Substitutions in a minibinder against a diphosphoinositol-polyphosphate diphosphatase

The target was a diphosphoinositol-polyphosphate diphosphatase from Mesangiospermae.

Target sequence: MKLESLNLRSIVYLCPEPYPETNAEFLAKNGIKLHQFGIEGRKEPFVNIPDDKIREALKVVLDVKNQPLLIHCKRGKHRTGCVVGCLRKLQKWCLSSVFDEYQRFAAAKARSTDQRFMELFDISSLKHLTASHC

Starting minibinder: PPLYEVKMAEIMDLKKELEEVTKKLLDKKLNKNVMTYVQVMIMIIQMDMDAIENGDYDDDSPEDAIDALVDLQEKLIQLIRILRAILRAMQ

The predicted pose of the binder on its target:
């Protein structure tokens, strides 16, 4: 689940490809900051979810100055799903609820690699950021 | 393939509905932030459409063109519902 708002401040873009130039110009013209954390899309068994990129993206997501924001990739459900799932852990959701939201989001494309990543993701280094947003 | 073309036609109808709803929103005294949000959502949907038309499928979830169109259709339906709810709230 992504954070939605009518006064959009930021976009978090998770694809490695360059954001289209005209779209980036439109965002800049309207004072919307683009944060790109390129995560390679891979199919199983070659999935590699970079912990550091997820962690960097969450630092942006948790900073109130960047909110409200949208998190998106082109058509990918897995990269967005991983970031949102880890965010839910930081919001104190139990794992069963995190997995339920992910499975509803990813549907037939749900994969165990994403869910294991969310389960094992260490939130301790990011907890101090959530105290300012709750 | 006939199914791809049927889905494309459905998506084009949804784009026309989105344009109609957006035009009604423009006839109201909308906050600039609301209109910017709508324009960003349309921009993102167009990025998805461009990727499908170019055969640019996401490697982390390989899918055929039909699955990509179904996902886009769902996004369009959701956006239209949000915009219609905004219109109703402005009555």
């Amino acid at each position: 689940m992504k954070l939605e708002s009518l006064n959009l401040r930021s976009i978090v873009y998770l694809c490695p490809e360059p954001y289209p130039e005209t779209n980036a110009e439109f965002l800049a013209k309207n004072g919307i900051k683009l944060h790109q954390f390129g995560i390679e899309g891979r199919k199983e068994p070659f999935v590699n979810i970079p912990d550091d990129k997820i962690r960097e993206a969450l630092k942006v997501v948790l900073d109130v100055k960047n909110q409200p924001l949208l998190i998106h990739c082109k058509r990918g459900k897995h990269r967005t799903g991983c970031v949102v799932g880890c965010l839910r852990k930081l919001q104190k959701w139990c794992l069963s609820s995190v997995f339920d939201e992910y499975q509803r989001f990813a549907a037939a494309k749900a994969r165990s690699t994403d869910q294991r990543f969310m389960e094992l993701f260490d939130i301790s280094s990011l907890k101090h950021l959530t105290a300012s947003h709750c | 393939p006939p199914l791809y073309e049927v889905k494309m036609a459905e998506i084009m109808d949804l784009k026309k509905e989105l344009e109609e709803v957006t035009k009604k929103l423009l006839d109201k005294k909308l906050n600039k932030n609301v209109m910017t949000y709508v324009q960003v959502m349309i921009m993102i949907i167009q990025m998805d459409m461009d990727a499908i038309e170019n055969g640019d499928y996401d490697d982390d979830s390989p899918e055929d063109a039909i699955d990509a169109l179904v996902d886009l259709q769902e996004k369009l339906i959701q956006l239209i519902r949000i915009l219609r709810a905004i219109l109703r709230a402005m009555q």

Every structure here, and every gain, loss or lack of change in binding, was computed rather than measured.

1. The first candidate made M43L and D48E in helix 2 of the starting design, which served as the baseline. Binder M43 lay against target Y19, N23 and L27, while D48 grazed target C73, K74 and R75. Computed binding stayed about the same, and neither substitution was kept. The leucine held on to target N23 and exchanged Y19 and L27 for F26, which binder T36 and V40 also reached. One set of hydrophobic contacts may have replaced another of similar value.

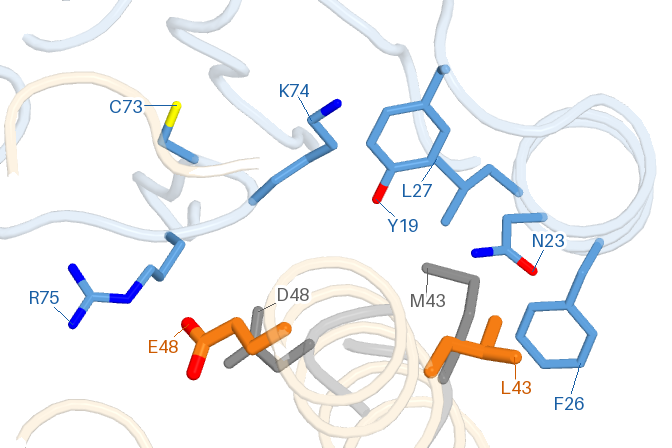
M43L and D48E, with old side chains in gray, new ones in orange and target residues, including Y19, N23, F26 and K74, in blue. Here and below, any dashes link polar atoms that lie close in one sampled model; some don't hold up in repeat predictions, and the text doesn't count them.

2. D56T and D59Y changed the binder loop between helices 2 and 3. D56 had formed a salt bridge with target K74, and D59 had brushed target R42 and K43. The pair was expected to make little difference, so the baseline stood. A backbone hydrogen bond now linked T56 to target K74, while the tyrosine only skimmed target R75. That bond, with new packing of binder Y57 against the same lysine, may have offset the lost bridge.

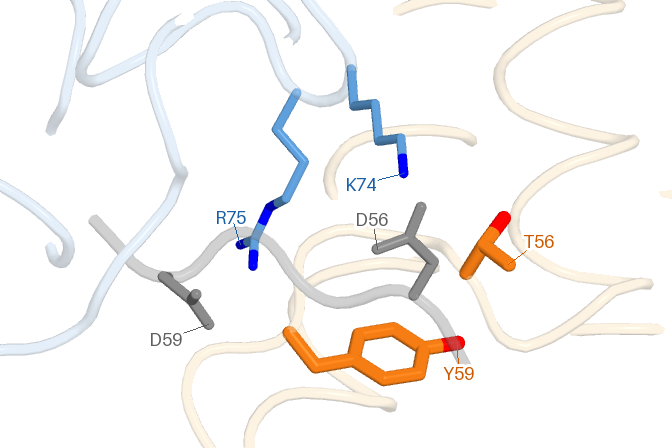
D59Y and D56T near target K74 and R75, with the old binder laid onto the new pose.

3. Y37F removed the hydroxyl from a helix 2 residue resting on target L6, and D59L replaced the loop aspartate near target R42 and K43. Predicted binding held level, and both were set aside. The phenylalanine still met target L6, suggesting that the ring was enough for this contact. The new leucine hardly reached target R75.

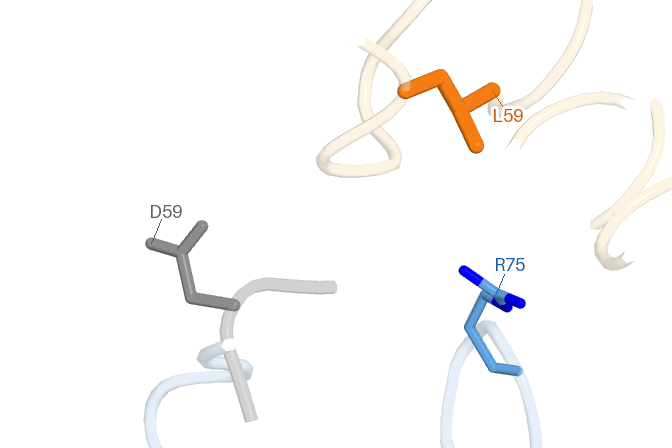
D59L near target R75, with the old binder superimposed on the new pose.

4. M43V shortened the side chain lying against target Y19, N23 and L27, and D48N removed a negative charge at the fringe of target C73, K74 and R75. This candidate was predicted to bind worse and was dropped. The valine packed only against target N23, and the asparagine stayed at the margin. A beta-branched side chain may have fitted this helical site poorly, or the nearby basic target residues may have favored an acid at binder position 48. The two effects could not be separated.

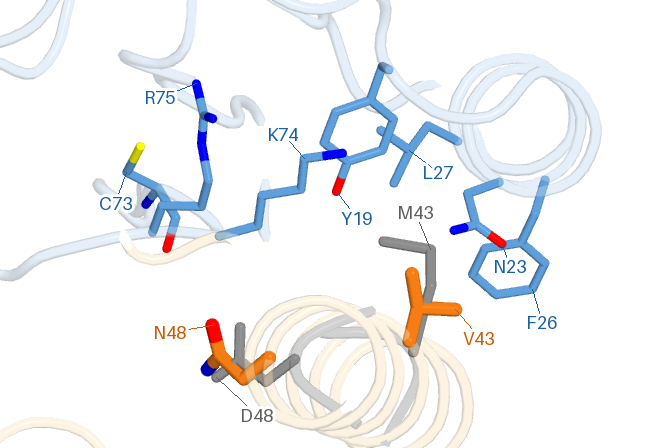
M43V and D48N with target Y19, N23, F26, L27, C73, K74 and R75.

5. K32A was paired with D48E in helix 2. Binder K32 had hydrogen-bonded to target N30, and D48 had lightly touched target C73, K74 and R75. Computed binding scarcely moved, leaving the baseline in place. The alanine had no lasting contact, and the glutamate remained as peripheral as the aspartate. The lost hydrogen bond was perhaps worth little, although new loop contacts, including a salt bridge from binder D60 to target R75, could have masked a cost.

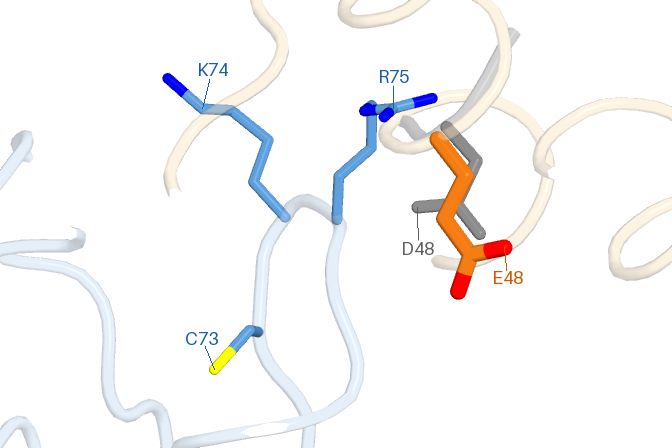
D48E beside target C73, K74 and R75.

6. Y57A removed a loop ring that leaned on target R75, and P62D replaced a proline with no stable target contact. The predicted effect was neutral, and neither was retained. The alanine lost touch with the target, while D62 formed a salt bridge with target K43. Binder D48 and E63 paired with target R75, and binder D59 with target R79, but the bridge from binder D56 to target K74 disappeared. This basic surface seemed to accept several arrangements of acidic partners.

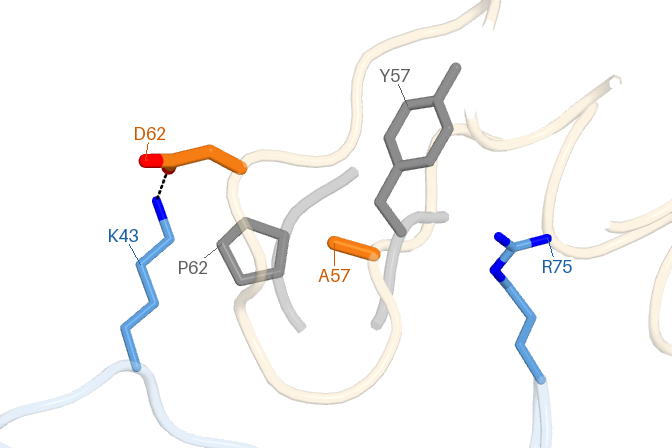
P62D and Y57A with target K43 and R75.

7. P62E changed the same unengaged proline, and K75R replaced a helix 3 lysine that only grazed target K74. The candidate was predicted to bind about as well as the baseline and was not adopted. The glutamate found no steady partner, while the new arginine hydrogen-bonded to the backbone of target K74. Such a bond competes with water, which may explain why it brought no evident gain.

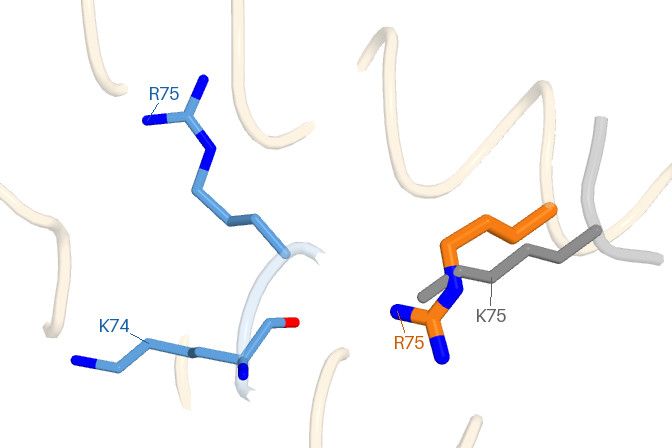
Binder substitution K75R beside target K74 and R75.

8. M47H and D58Y altered helix 2 and the following loop. Binder M47 had nestled among target Y13, Y19, P20 and H72, and D58 had touched target G76 and formed a salt bridge with R79. Computed binding went down, so the baseline stayed. The histidine met target P20 and K74 but lost the aromatic residues, while the tyrosine lay against target K74 and R75 without the bridge. A rigid, polar ring probably suited the aromatic cluster less than flexible methionine did, though either substitution could have contributed.

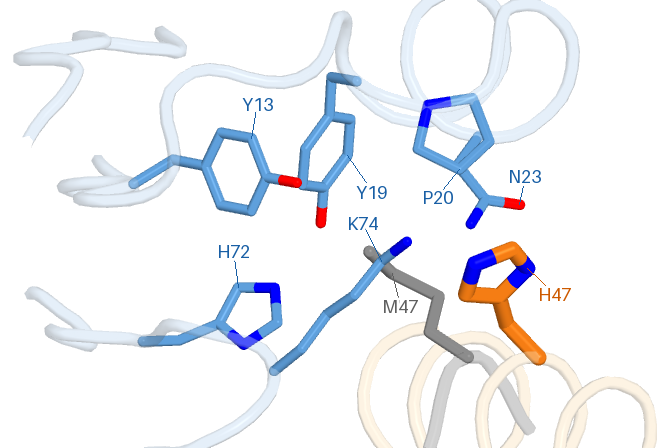
M47H among target Y13, Y19, P20, N23, H72 and K74.

9. M43G removed the side chain touching target Y19, N23 and L27, and Y57L replaced the loop ring on target R75. Together they were expected neither to help nor to hurt, and were not carried forward. The glycine made a backbone hydrogen bond with target N23, the leucine kept the contact with target R75, and binder T36 and V40 settled against target F26. Bulk at position 43 appeared dispensable, perhaps because its neighbors could compensate.

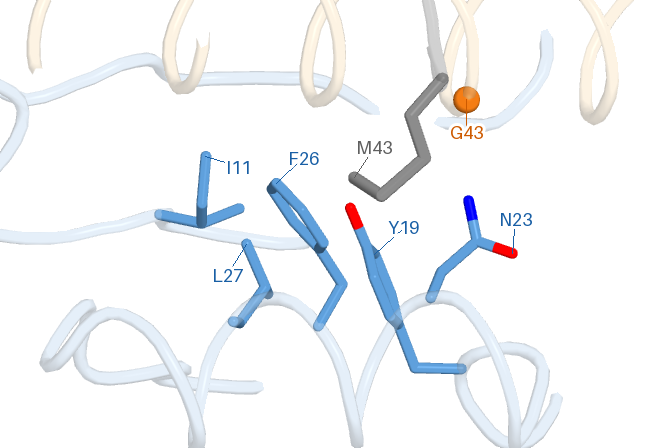
M43G with target I11, Y19, N23, F26 and L27.

10. D58Y returned, now with D67W in helix 3. Binder D58 had contacted target G76 and bridged to R79, while D67 had just reached target K109. Predicted binding was essentially unchanged, as was the baseline. The tyrosine rested on target G41 and R79, and the tryptophan on target A108 and K109. This made M47H the likelier cause of the loss in candidate 8, unless the tryptophan was hiding a cost of D58Y.

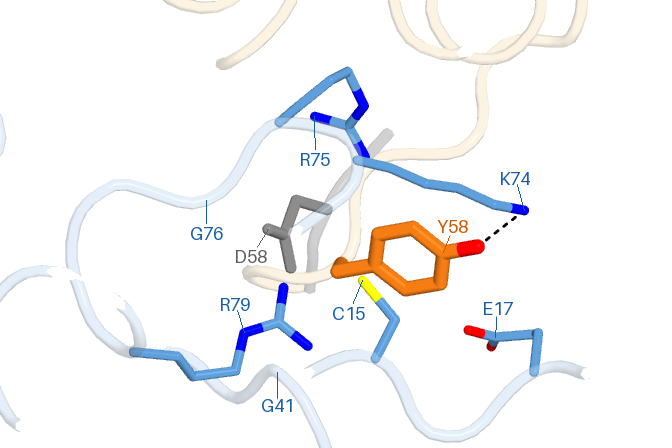
D58Y with nearby target residues, including G41, G76 and R79.

11. D60A removed a loop acid in faint contact with target K43, and D71R reversed the charge of a helix 3 residue salt-bridged to target K77. The pair was expected to hurt and was discarded. The alanine had no steady contact, and the arginine lay against target G76 and K77 with no bridge. Binder D58 also lost its bridge to target R79, although binder D64 gained one to target K43. Placing a positive charge beside a target lysine was a plausible cause, but it was not tested alone.

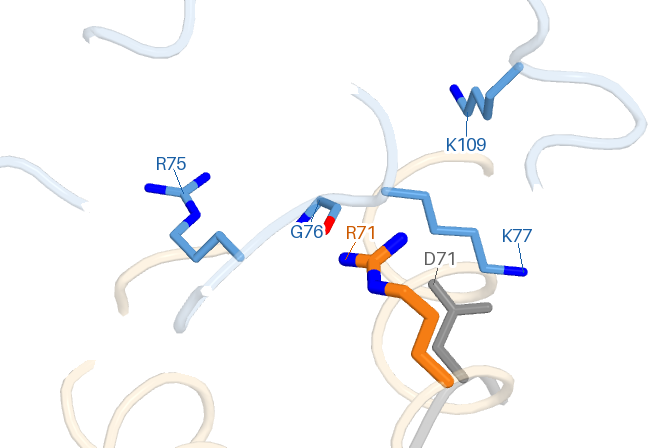
D71R with target R75, G76, K77 and K109.

12. D56N neutralized the loop aspartate paired with target K74, and P62Q replaced the proline that had no regular partner. Computed binding remained similar, and the baseline was kept. The asparagine only brushed target K74, as the glutamine did target K43. As in candidate 2, the salt bridge at binder position 56 seemed expendable.

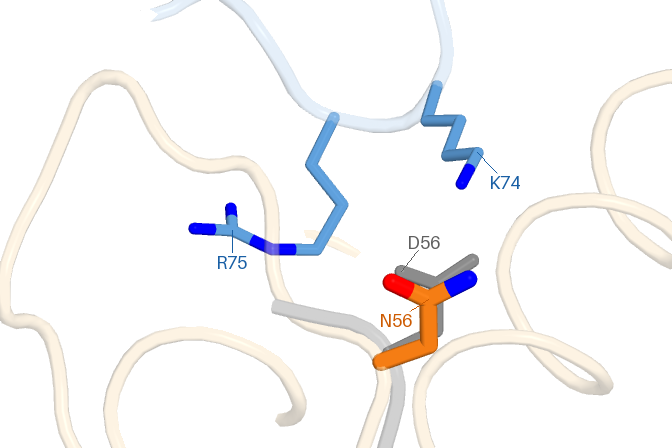
D56N near target K74 and R75.

13. N33L changed a helix 2 residue lying on target N7, and D60T changed the loop acid at the edge of target K43. No real shift in binding was predicted, and neither was kept. The leucine preserved the contact with target N7, while the threonine had no lasting partner. Since the acid at position 60 could be lost here without evident cost, D71R became the likelier explanation for candidate 11.

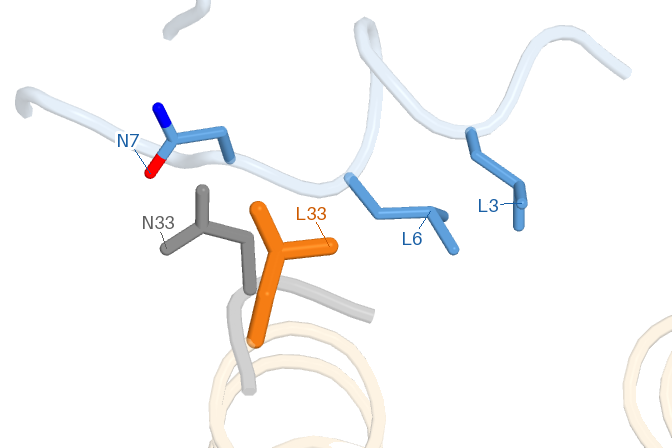
N33L with target L3, L6 and N7.

14. M43N put a small amide where methionine had met target Y19, N23 and L27, and L83V shortened a helix 3 residue with no stable target contact. The candidate was predicted to bind better and became the baseline, carrying both forward. The asparagine packed against target N23, binder T36 and V40 gained target F26, and V83 stayed off the interface. Those F26 contacts had also appeared in the neutral candidates 1 and 9, so they could not explain the gain alone. An amide may have suited the polar target N23, or the valine may have adjusted the binder's own packing.

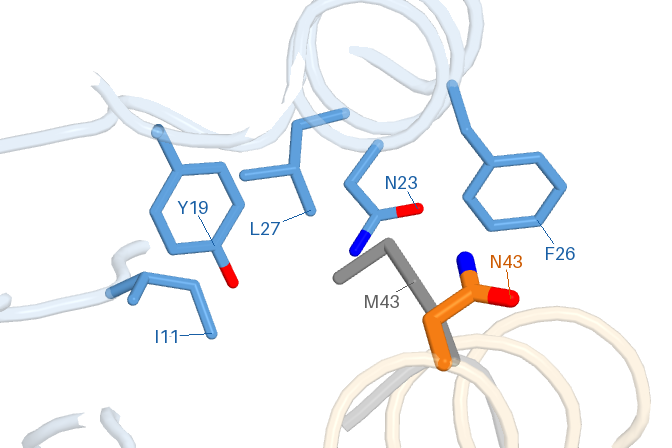
M43N with target I11, Y19, N23, F26 and L27.

15. E5Y in helix 1 and L79F in helix 3 introduced aromatic rings at positions lacking steady target contacts. Computed binding roughly matched the new baseline, which was retained. Neither ring engaged the target. Elsewhere, binder D67 gained a backbone hydrogen bond with target K109 and binder Y57 left target R75, apparently to little net effect.

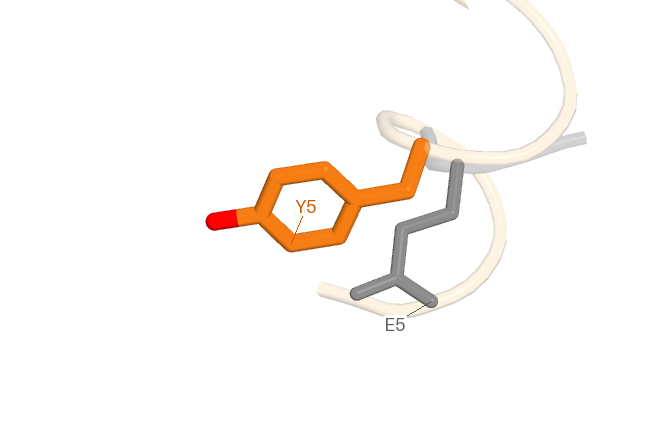
E5Y with the old binder laid onto the new pose and no target residue close enough to draw.

16. L25N changed a residue in the loop before helix 2 that had no lasting target contact, and I82D changed a helix 3 residue that skimmed target M1. Computed binding went up, and both substitutions entered the baseline. N25 remained unengaged, while D82 packed against target M1. Binder L30 and A89 gained target L3, although binder V34 lost target L6. The binder may have settled more closely around the target's N-terminal end, but neither substitution could be credited separately.

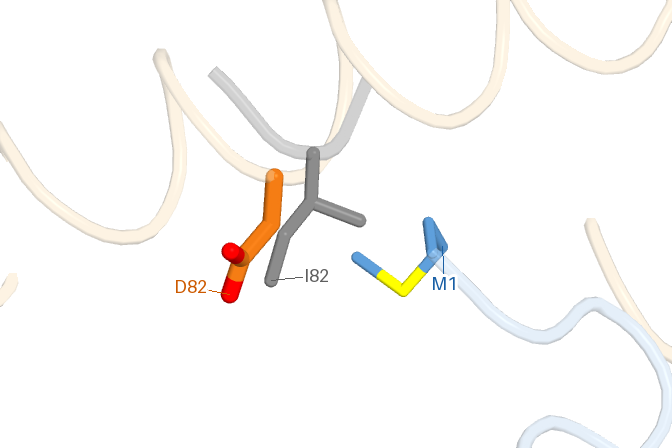
I82D beside target M1.

17. D59E lengthened a loop acid that now rested on target K43, and A85I enlarged a helix 3 residue just within reach of target M1. The expected effect was neutral, so neither was adopted. The glutamate only grazed target R42 and K43, and the isoleucine's contact with target M1 stayed marginal. The larger side chains apparently found nothing more to grip.

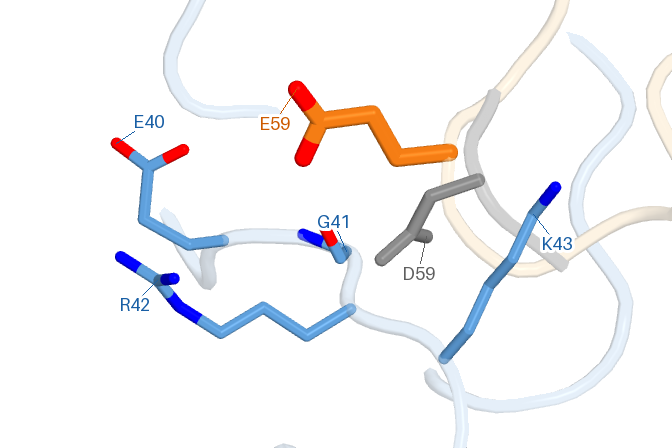
D59E near target E40, G41, R42 and K43.

18. N33H replaced the helix 2 residue against target N7, and D58K reversed the charge of the loop acid bridged to target R79. Predicted binding was about the same, and the baseline stood. The histidine kept the packing against target N7 and added a hydrogen bond to it, while the lysine merely brushed target G41. The flexible loop may have let the lysine avoid repulsion, or the new bond may have balanced the lost bridge.

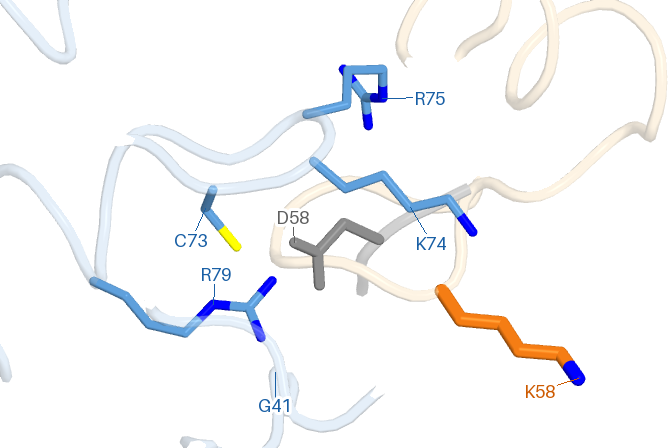
D58K with target G41, C73, K74, R75 and R79.

The best design was candidate 16, carrying L25N, M43N, I82D and L83V. It was predicted to bind far better than the starting design, and its interface was modelled with confidence.

Final sequence: PPLYEVKMAEIMDLKKELEEVTKKNLDKKLNKNVMTYVQVMINIIQMDMDAIENGDYDDDSPEDAIDALVDLQEKLIQLIRDVRAILRAMQ

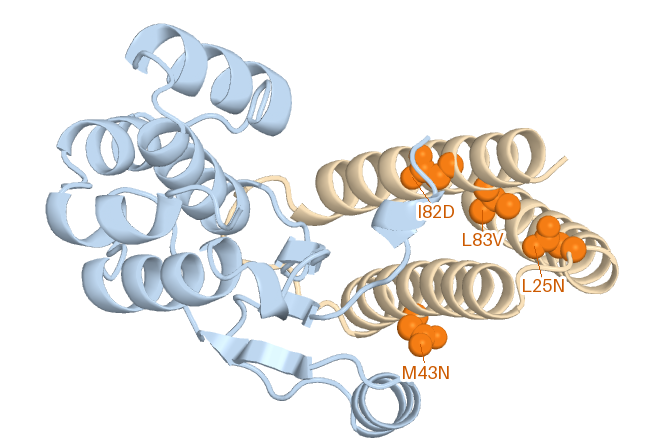
The whole final complex, with the target in pale blue, the binder in pale orange and side chains that differ from the start as orange spheres.

The predictions favored a helix 2 that presented mostly nonpolar side chains to this target. Binder M47 sat among target Y13, Y19, P20 and H72, binder V40 met target L8 and F26, and binder Y37 met target L6 and L8, with phenylalanine also tolerated at position 37. Polar residues flanked these contacts: binder N33 on target N7, T36 on target F26 and N30, and N43 on target N23. Asparagine at 43 was favored together with valine at 83. At the target's N-terminal end, hydrophobic binder L30, I86 and A89 gathered around target L3, and binder D82, favored together with N25, lay against target M1.

Toward the target's basic surface, the predictions favored keeping binder D71, which finally bridged target K77 and K109. Individual acids at binder positions 56, 58, 59 and 60 were replaceable, and adding bulk or new salt bridges in that loop brought no clear gain. The changes to avoid, each inferred from paired substitutions, were histidine in place of M47, a positive charge at 71, and valine at 43 combined with loss of the acid at 48.